# Designing a minibinder for a BACON domain-containing protein

The starting design is a helical minibinder of 64 residues. It rests its second and third helices against several strands and a loop of its target, a BACON domain-containing protein from Weeksellaceae.

Target: MNFTLPLIASIAILSVFSSCKEREEDPNESLSVAFTVQATPGVKIKSVVTQVGTVQSTKFNVPGTTWSSEPQIVNTSQGAVHLASTAEGTGADSRLIVRIFVNGEQKAVDTANGINLMAKTVVDFNK

Starting design: NSEEEIEELIKKMVKILRKLRKKYNLSNNILAHIKKAFLDQYYDDFGGDEEILAKINFEVIKRL

Computed backbone of the complex, before any changes:
Amino acid sequence: MNFTLPLIASIAILSVFSSCKEREEDPNESLSVAFTVQATPGVKIKSVVTQVGTVQSTKFNVPGTTWSSEPQIVNTSQGAVHLASTAEGTGADSRLIVRIFVNGEQKAVDTANGINLMAKTVVDFNK
Amino acid sequence: NSEEEIEELIKKMVKILRKLRKKYNLSNNILAHIKKAFLDQYYDDFGGDEEILAKINFEVIKRL
């Protein structure tokens, strides 16, 4: 008896998902990815690690309080891009901010505070 | 020869750090300090190889 009402609701949910599903549910596309790291004055950026698919790249003891990667072409089939950074702050107000840009748009961000700074973020192309 | 040992260390560190974070409700800043202290204990085990230590550190951070 009440089975028909849940079934109708399920169909409506499926219709909404079908609408989204037919567009780009499984896109195999190339994107421009860039990574940035930013810190408040006096912060020492100790490491910046990026990962694209299975390939990692590490920079140590980055001079200054800002770092940016060159934009790079990434295929969504690689699954995800990751960014992590560690830094030494000067006090409780010290900040470390990591960002990932996809096609020039910020898609991920993380902020850490204090003397012992670690921040990480990810863009997962499979959601 | 040591890829499996590195993976086991990463898993051990993540497990311990997650337990401490939950048990003591640690802030990110305190957790970062403890993580660094753990990794420093292994500095000599890896001959001070900063590339290997950075890989371990990154994987731990990523999984936390």
């Amino acid at each position: 008896m009440n089975f028909t009402l849940p079934l109708i609701a399920s169909i409506a949910i499926l219709s909404v998902f079908s609408s989204c599903k037919e567009r780009e549910e499984d896109p195999n596309e190339s994107l421009s990815v860039a990574f940035t790291v930013q810190a408040t004055p006096g912060v020492k950026i100790k490491s910046v690690v990026t990962q694209v698919g299975t390939v990692q790249s590490t920079k140590f003891n980055v001079p200054g309080t800002t770092w940016s990667s060159e934009p790079q072409i990434v295929n969504t089939s690689q699954g995800a891009v990751h960014l992590a950074s560690t830094a030494e702050g000067t006090g409780a107000d010290s900040r470390l901010i990591v960002r990932i840009f996809v096609n020039g748009e910020q898609k991920a961000v993380d902020t850490a505070n204090g003397i012992n700074l670690m921040a990480k973020t990810v863009v997962d192309f499979n959601k | 020869n040591s890829e499996e040992e590195i993976e086991e260390l990463i898993k051990k560190m993540v497990k311990i750090l997650r337990k401490l974070r939950k048990k003591y409700n640690l802030s990110n800043n305190i957790l970062a300090h403890i993580k660094k202290a753990f990794l420093d204990q292994y500095y000599d085990d890896f001959g001070g190889d900063e590339e290997i230590l950075a890989k371990i550190n990154f994987e731990v951070i990523k999984r936390l």

Helix 2 covers target Asn116 and Met118. Helix 3 lays binder Phe58 across the strands and forms hydrogen bonds with target Gln51, Gln56 and Lys120. All structures and binding changes here are computed by a structure prediction model, and none is measured. Each round starts from the best design so far and is compared with it.

## Contacts along helices 2 and 3

Round 1. What happens when N29Q, N57T and K62L are made together?

Result: Predicted binding is much weaker, and the model cannot place the binder reliably. Binder Asn29 hydrogen-bonds to the backbone of target Ile115 and Asn116, binder Lys62 bonds to target Gln51, and binder Asn57 only grazes target Thr86. Glutamine may overreach the loop and leucine has no polar tip, but no single substitution can be blamed.

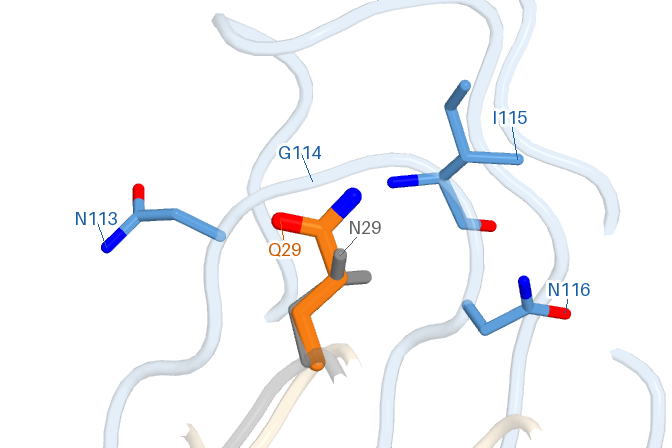
N29Q near target Asn113 to Asn116, with the old side chain gray, the new one orange and target residues blue. These views use one predicted model apiece and draw its polar contacts as dashes; the text follows the consensus of the predictions, so the two can differ.

Round 2. How does helix 2 respond to N29D, H33Y and K35L?

Result: The modelled interface deteriorates sharply, leaving the binder's position uncertain. Originally, binder Asn29 and His33 meet target Asn116, and binder Lys35 lies against target Met118. Charge and shape change together here, so this round alone cannot separate their effects.

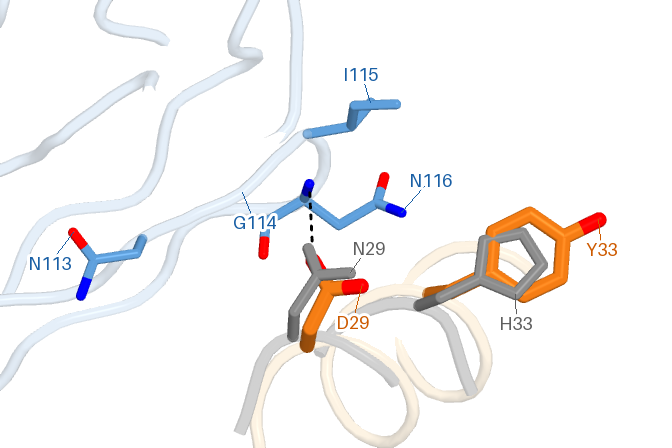
N29D and H33Y beside target Asn113 to Asn116.

Round 3. What does the longer amide of N28Q do?

Result: Predicted affinity decreases steeply, with no dependable binding arrangement. Binder Asn28 sits against target Met118. Glutamine keeps the amide and adds one methylene group, which suggests that side-chain length matters here.

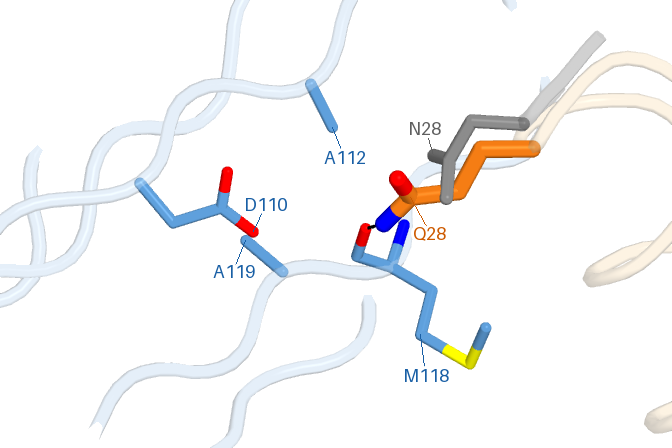
N28Q near target Asp110, Ala112, Met118 and Ala119.

Round 4. What follows from reversing a charge with K62E?

Result: This substitution is predicted to be very harmful, and the binder's placement becomes unclear. Binder Lys62 bonds to target Gln51, leans on His82 and accepts a backbone hydrogen bond from Lys120. Glutamate is shorter and cannot donate lysine's side-chain hydrogen bond, a plausible cause.

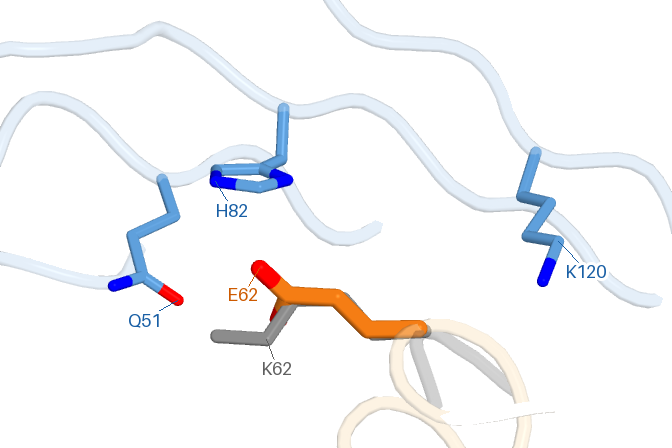
K62E overlaid on the earlier design's pose, with target Gln51, His82 and Lys120.

Round 5. How do K55R, N57M and L64F affect the rim of the interface?

Result: Predicted binding is far weaker, without a trustworthy model of the complex. The original residues only brush the target: Lys55 at Gln56, Asn57 at Thr86, and Leu64 at Met118 and Lys120. All the replacements are larger, but such light contacts do not explain the loss.

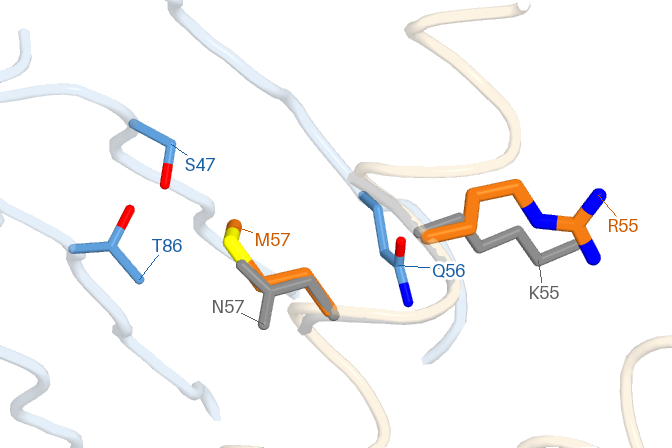
N57M and K55R overlaid on the earlier design's pose, with target Ser47, Gln56 and Thr86.

Round 6. What does A54Q do opposite target Phe60?

Result: The modelled interface deteriorates greatly, and no clear docking position emerges. Binder Ala54 rests its methyl group against that aromatic ring. A long polar side chain probably fits poorly where the helix comes so close.

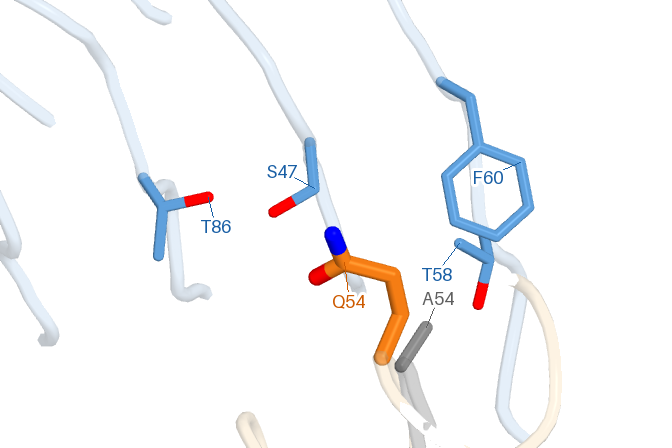
A54Q overlaid on the earlier design's pose, with target Ser47, Thr58, Phe60 and Thr86.

## Around target Asn116 and Met118

Round 7. How does N29D fare alone?

Result: Predicted affinity increases, and this becomes the best design so far. Binder Asp29 keeps the hydrogen bonds to the backbone of target Ile115 and Asn116, adds one to the Asn116 side chain, and settles against Gly114 and Ile115. Binder Leu64 also moves into firmer contact with target Met118. A carboxylate preserves asparagine's reach while both its oxygens accept hydrogen bonds, which likely suits this loop.

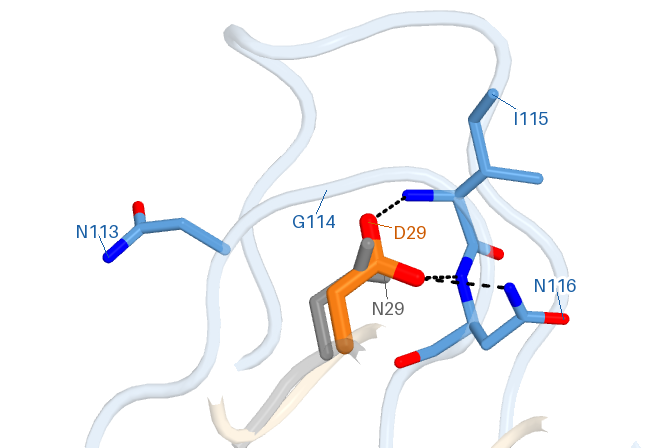
N29D beside target Asn113, Gly114, Ile115 and Asn116.

Round 8. With Asp29 in place, what does H33Y do?

Result: Predicted binding is stronger, so Tyr33 is carried forward too. Both histidine and tyrosine lie against target Asn116. The larger ring may cover it better, although no new partner appears.

This design differs from the round 2 variant only at position 35. That isolates K35L as the substitution predicted to be harmful in that combination.

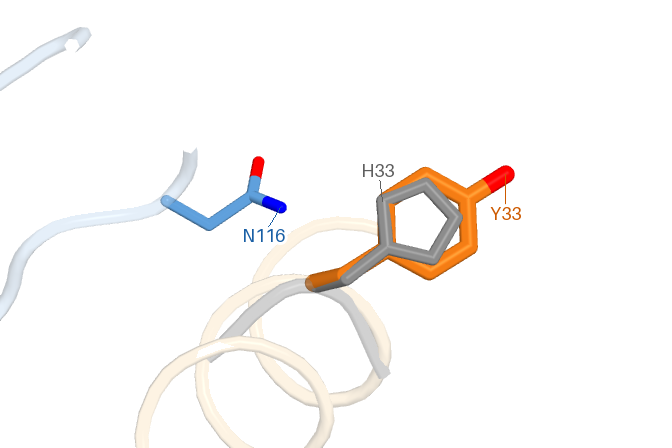
H33Y next to target Asn116.

Round 9. What comes of combining K35V, K36T and E50V?

Result: Predicted affinity decreases drastically, and the model is unsure where the binder sits. Beforehand, binder Lys35 contacts target Met118, Lys36 skims Asn116, and Glu50 meets Phe60. Each long, charged side chain becomes a short, beta-branched one less suited to a helix. Losing Lys35 again is suggestive, but the other substitutions may contribute.

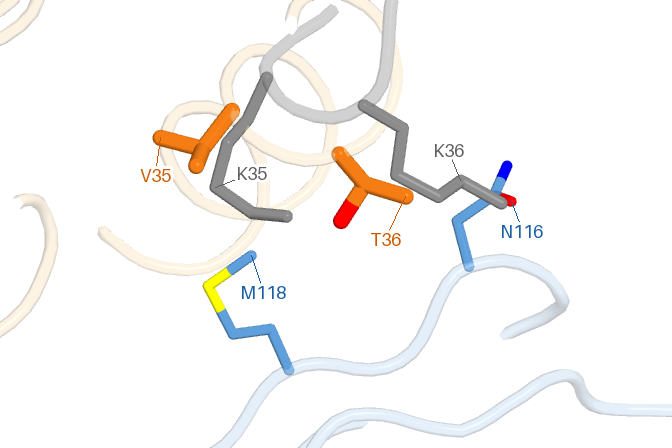
K36T and K35V near target Asn116 and Met118.

## Helix 3 and positions away from the target

Round 10. What is the effect of removing a charge with E51Q?

Result: The substitution is predicted to be harmful and is not kept. Binder residue 51 touches target Phe60 as either glutamate or glutamine. Their shapes are similar, so charge may matter, but the contacts leave the decline unexplained.

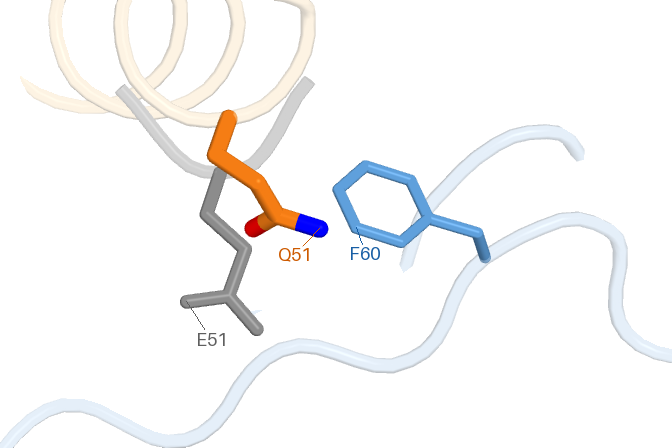
E51Q beside target Phe60.

Round 11. How does the design respond to K11E, V14A and N57Q?

Result: The modelled interface improves, and all three substitutions join the best design so far. Binder positions 11 and 14, in helix 1, have no lasting target contact before or after. Binder Gln57 still grazes target Thr86 and now also brushes Ser47. Either that extra reach or an indirect effect on the fold could be responsible.

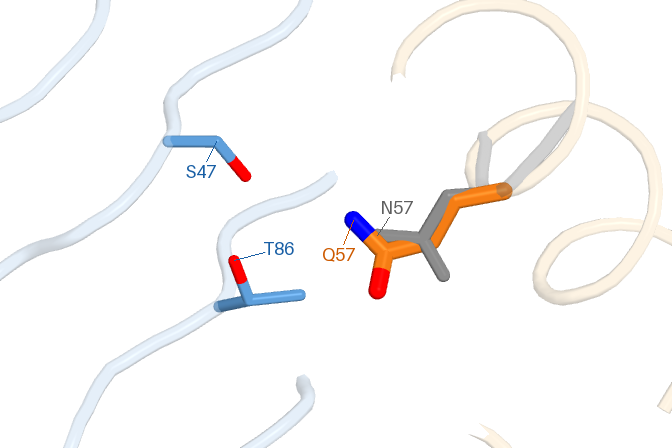
N57Q near target Ser47 and Thr86.

Round 12. What does the charge reversal E59K do?

Result: Predicted binding is much weaker. Binder Glu59 accepts a hydrogen bond from target Gln56, whereas lysine makes only a glancing contact. Binder Glu51 also loses its contact with target Phe60, suggesting that the Gln56 bond helps seat the helix.

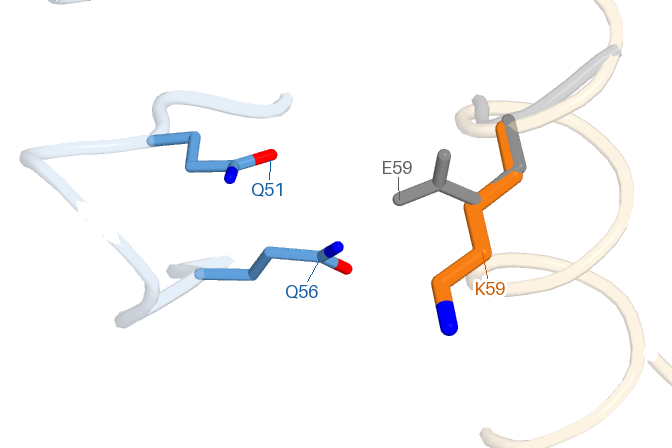
E59K near target Gln51 and Gln56.

Round 13. How does E51Q behave alongside the round 11 substitutions?

Result: Predicted affinity decreases again, this time by a large margin. Binder Gln51 still meets target Phe60, and the backbone of binder Lys62 even regains a hydrogen bond to target Lys120. The contacts offer no explanation, but both backgrounds favor glutamate.

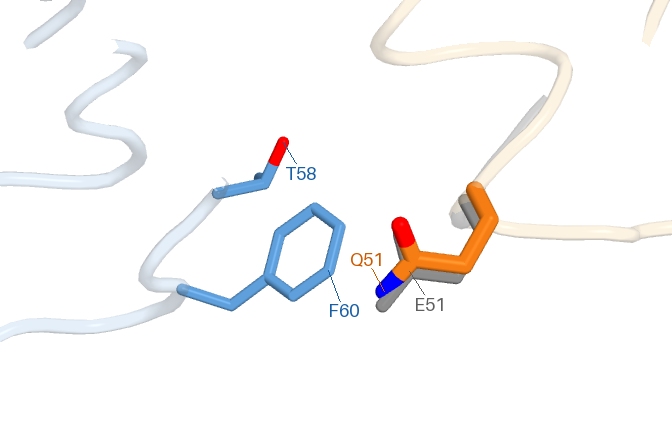
E51Q with target Thr58 and Phe60.

Round 14. What does I16T do in helix 1?

Result: It is predicted to be harmless, with about the same outcome, and the best design so far keeps Ile16. Neither side chain has a consistent target contact, which probably explains the tolerance.

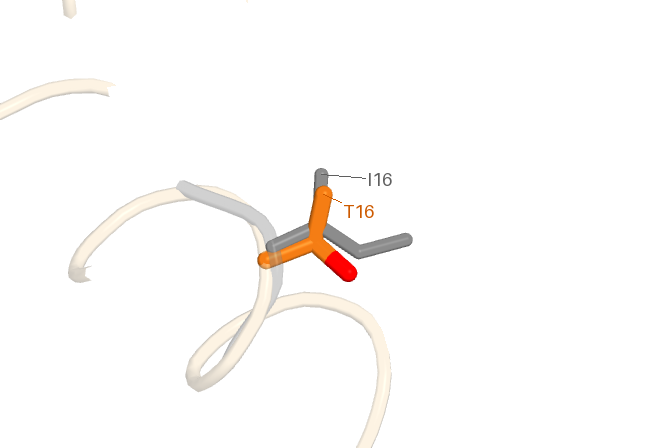
I16T, with no target residue close enough to draw.

Round 15. What happens with D44E, E50P and E51Q together?

Result: The modelled interface deteriorates severely, and the binder has no reliable position. Binder Asp44 lies off the interface, while Glu50 and Glu51 both meet target Phe60. Proline could disturb helix 3, but E51Q alone already causes a large predicted loss, so the other substitutions cannot be judged.

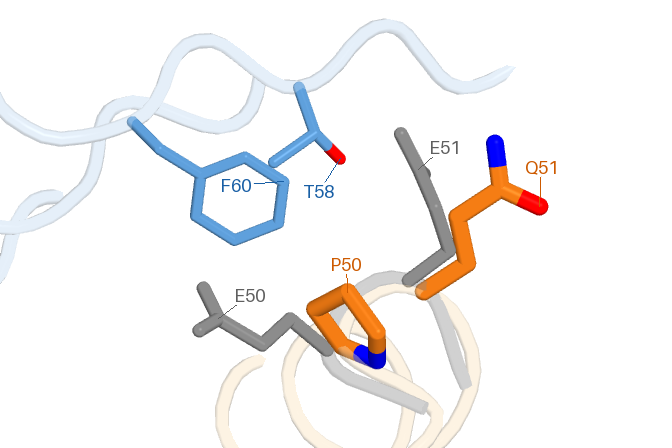
E51Q and E50P overlaid on the earlier design's pose, with target Thr58 and Phe60.

Round 16. How does the polar substitution I61Q fare?

Result: Predicted binding is far weaker, and the arrangement of the complex is in doubt. Binder Ile61 nestles against target Met118 and Lys120, with its backbone hydrogen-bonded to the latter. Glutamine probably matches methionine and lysine's hydrocarbon stem less well.

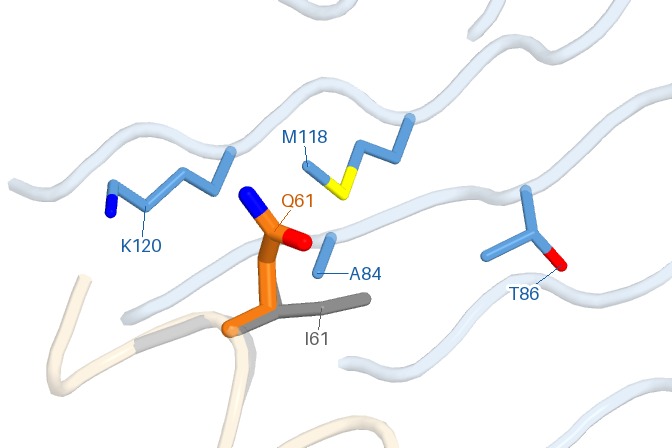
I61Q overlaid on the earlier design's pose, with target Ala84, Thr86, Met118 and Lys120.

## What this target wants

The best design overall comes from round 11 and carries K11E, V14A, N29D, H33Y and N57Q. Its interface is confidently modelled, and its predicted binding is much stronger than that of the starting design.

Final design: NSEEEIEELIEKMAKILRKLRKKYNLSNDILAYIKKAFLDQYYDDFGGDEEILAKIQFEVIKRL

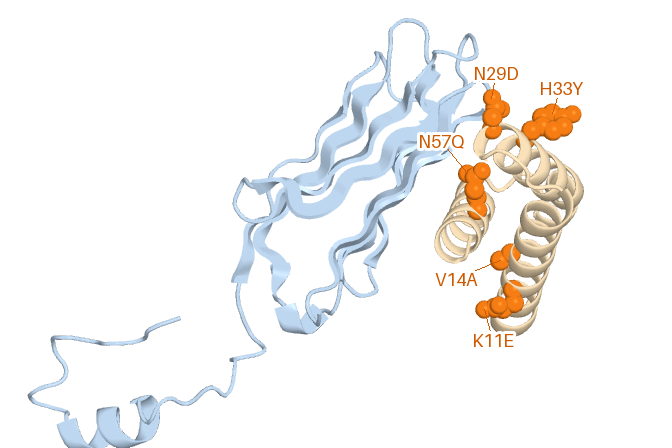
The final complex, with the target pale blue, the binder pale orange and side chains that differ from the start as orange spheres.

On binder helix 2, the predictions favor a short hydrogen-bond acceptor, Asp29, at the target's Gly114 to Asn116 stretch, and an aromatic Tyr33 against target Asn116. Beside target Met118, they prefer the short amide of Asn28 and the long chain of Lys35. Binder Leu31, Ala32 and Leu64 also cover that methionine, though none is tested alone.

On helix 3, they favor a small Ala54 and an acidic Glu51 at target Phe60, and a hydrophobic Ile61 at target Met118 and Lys120. Binder Glu59 supplies an acceptor for target Gln56, and binder Lys62 a donor for target Gln51. Binder Phe58, never varied, spans target Val49, Gln51, Gln56, His82 and Ala84.

The predictions argue against glutamine at binder positions 28, 51, 54 and 61, leucine at 35, and charge reversal at 59 or 62.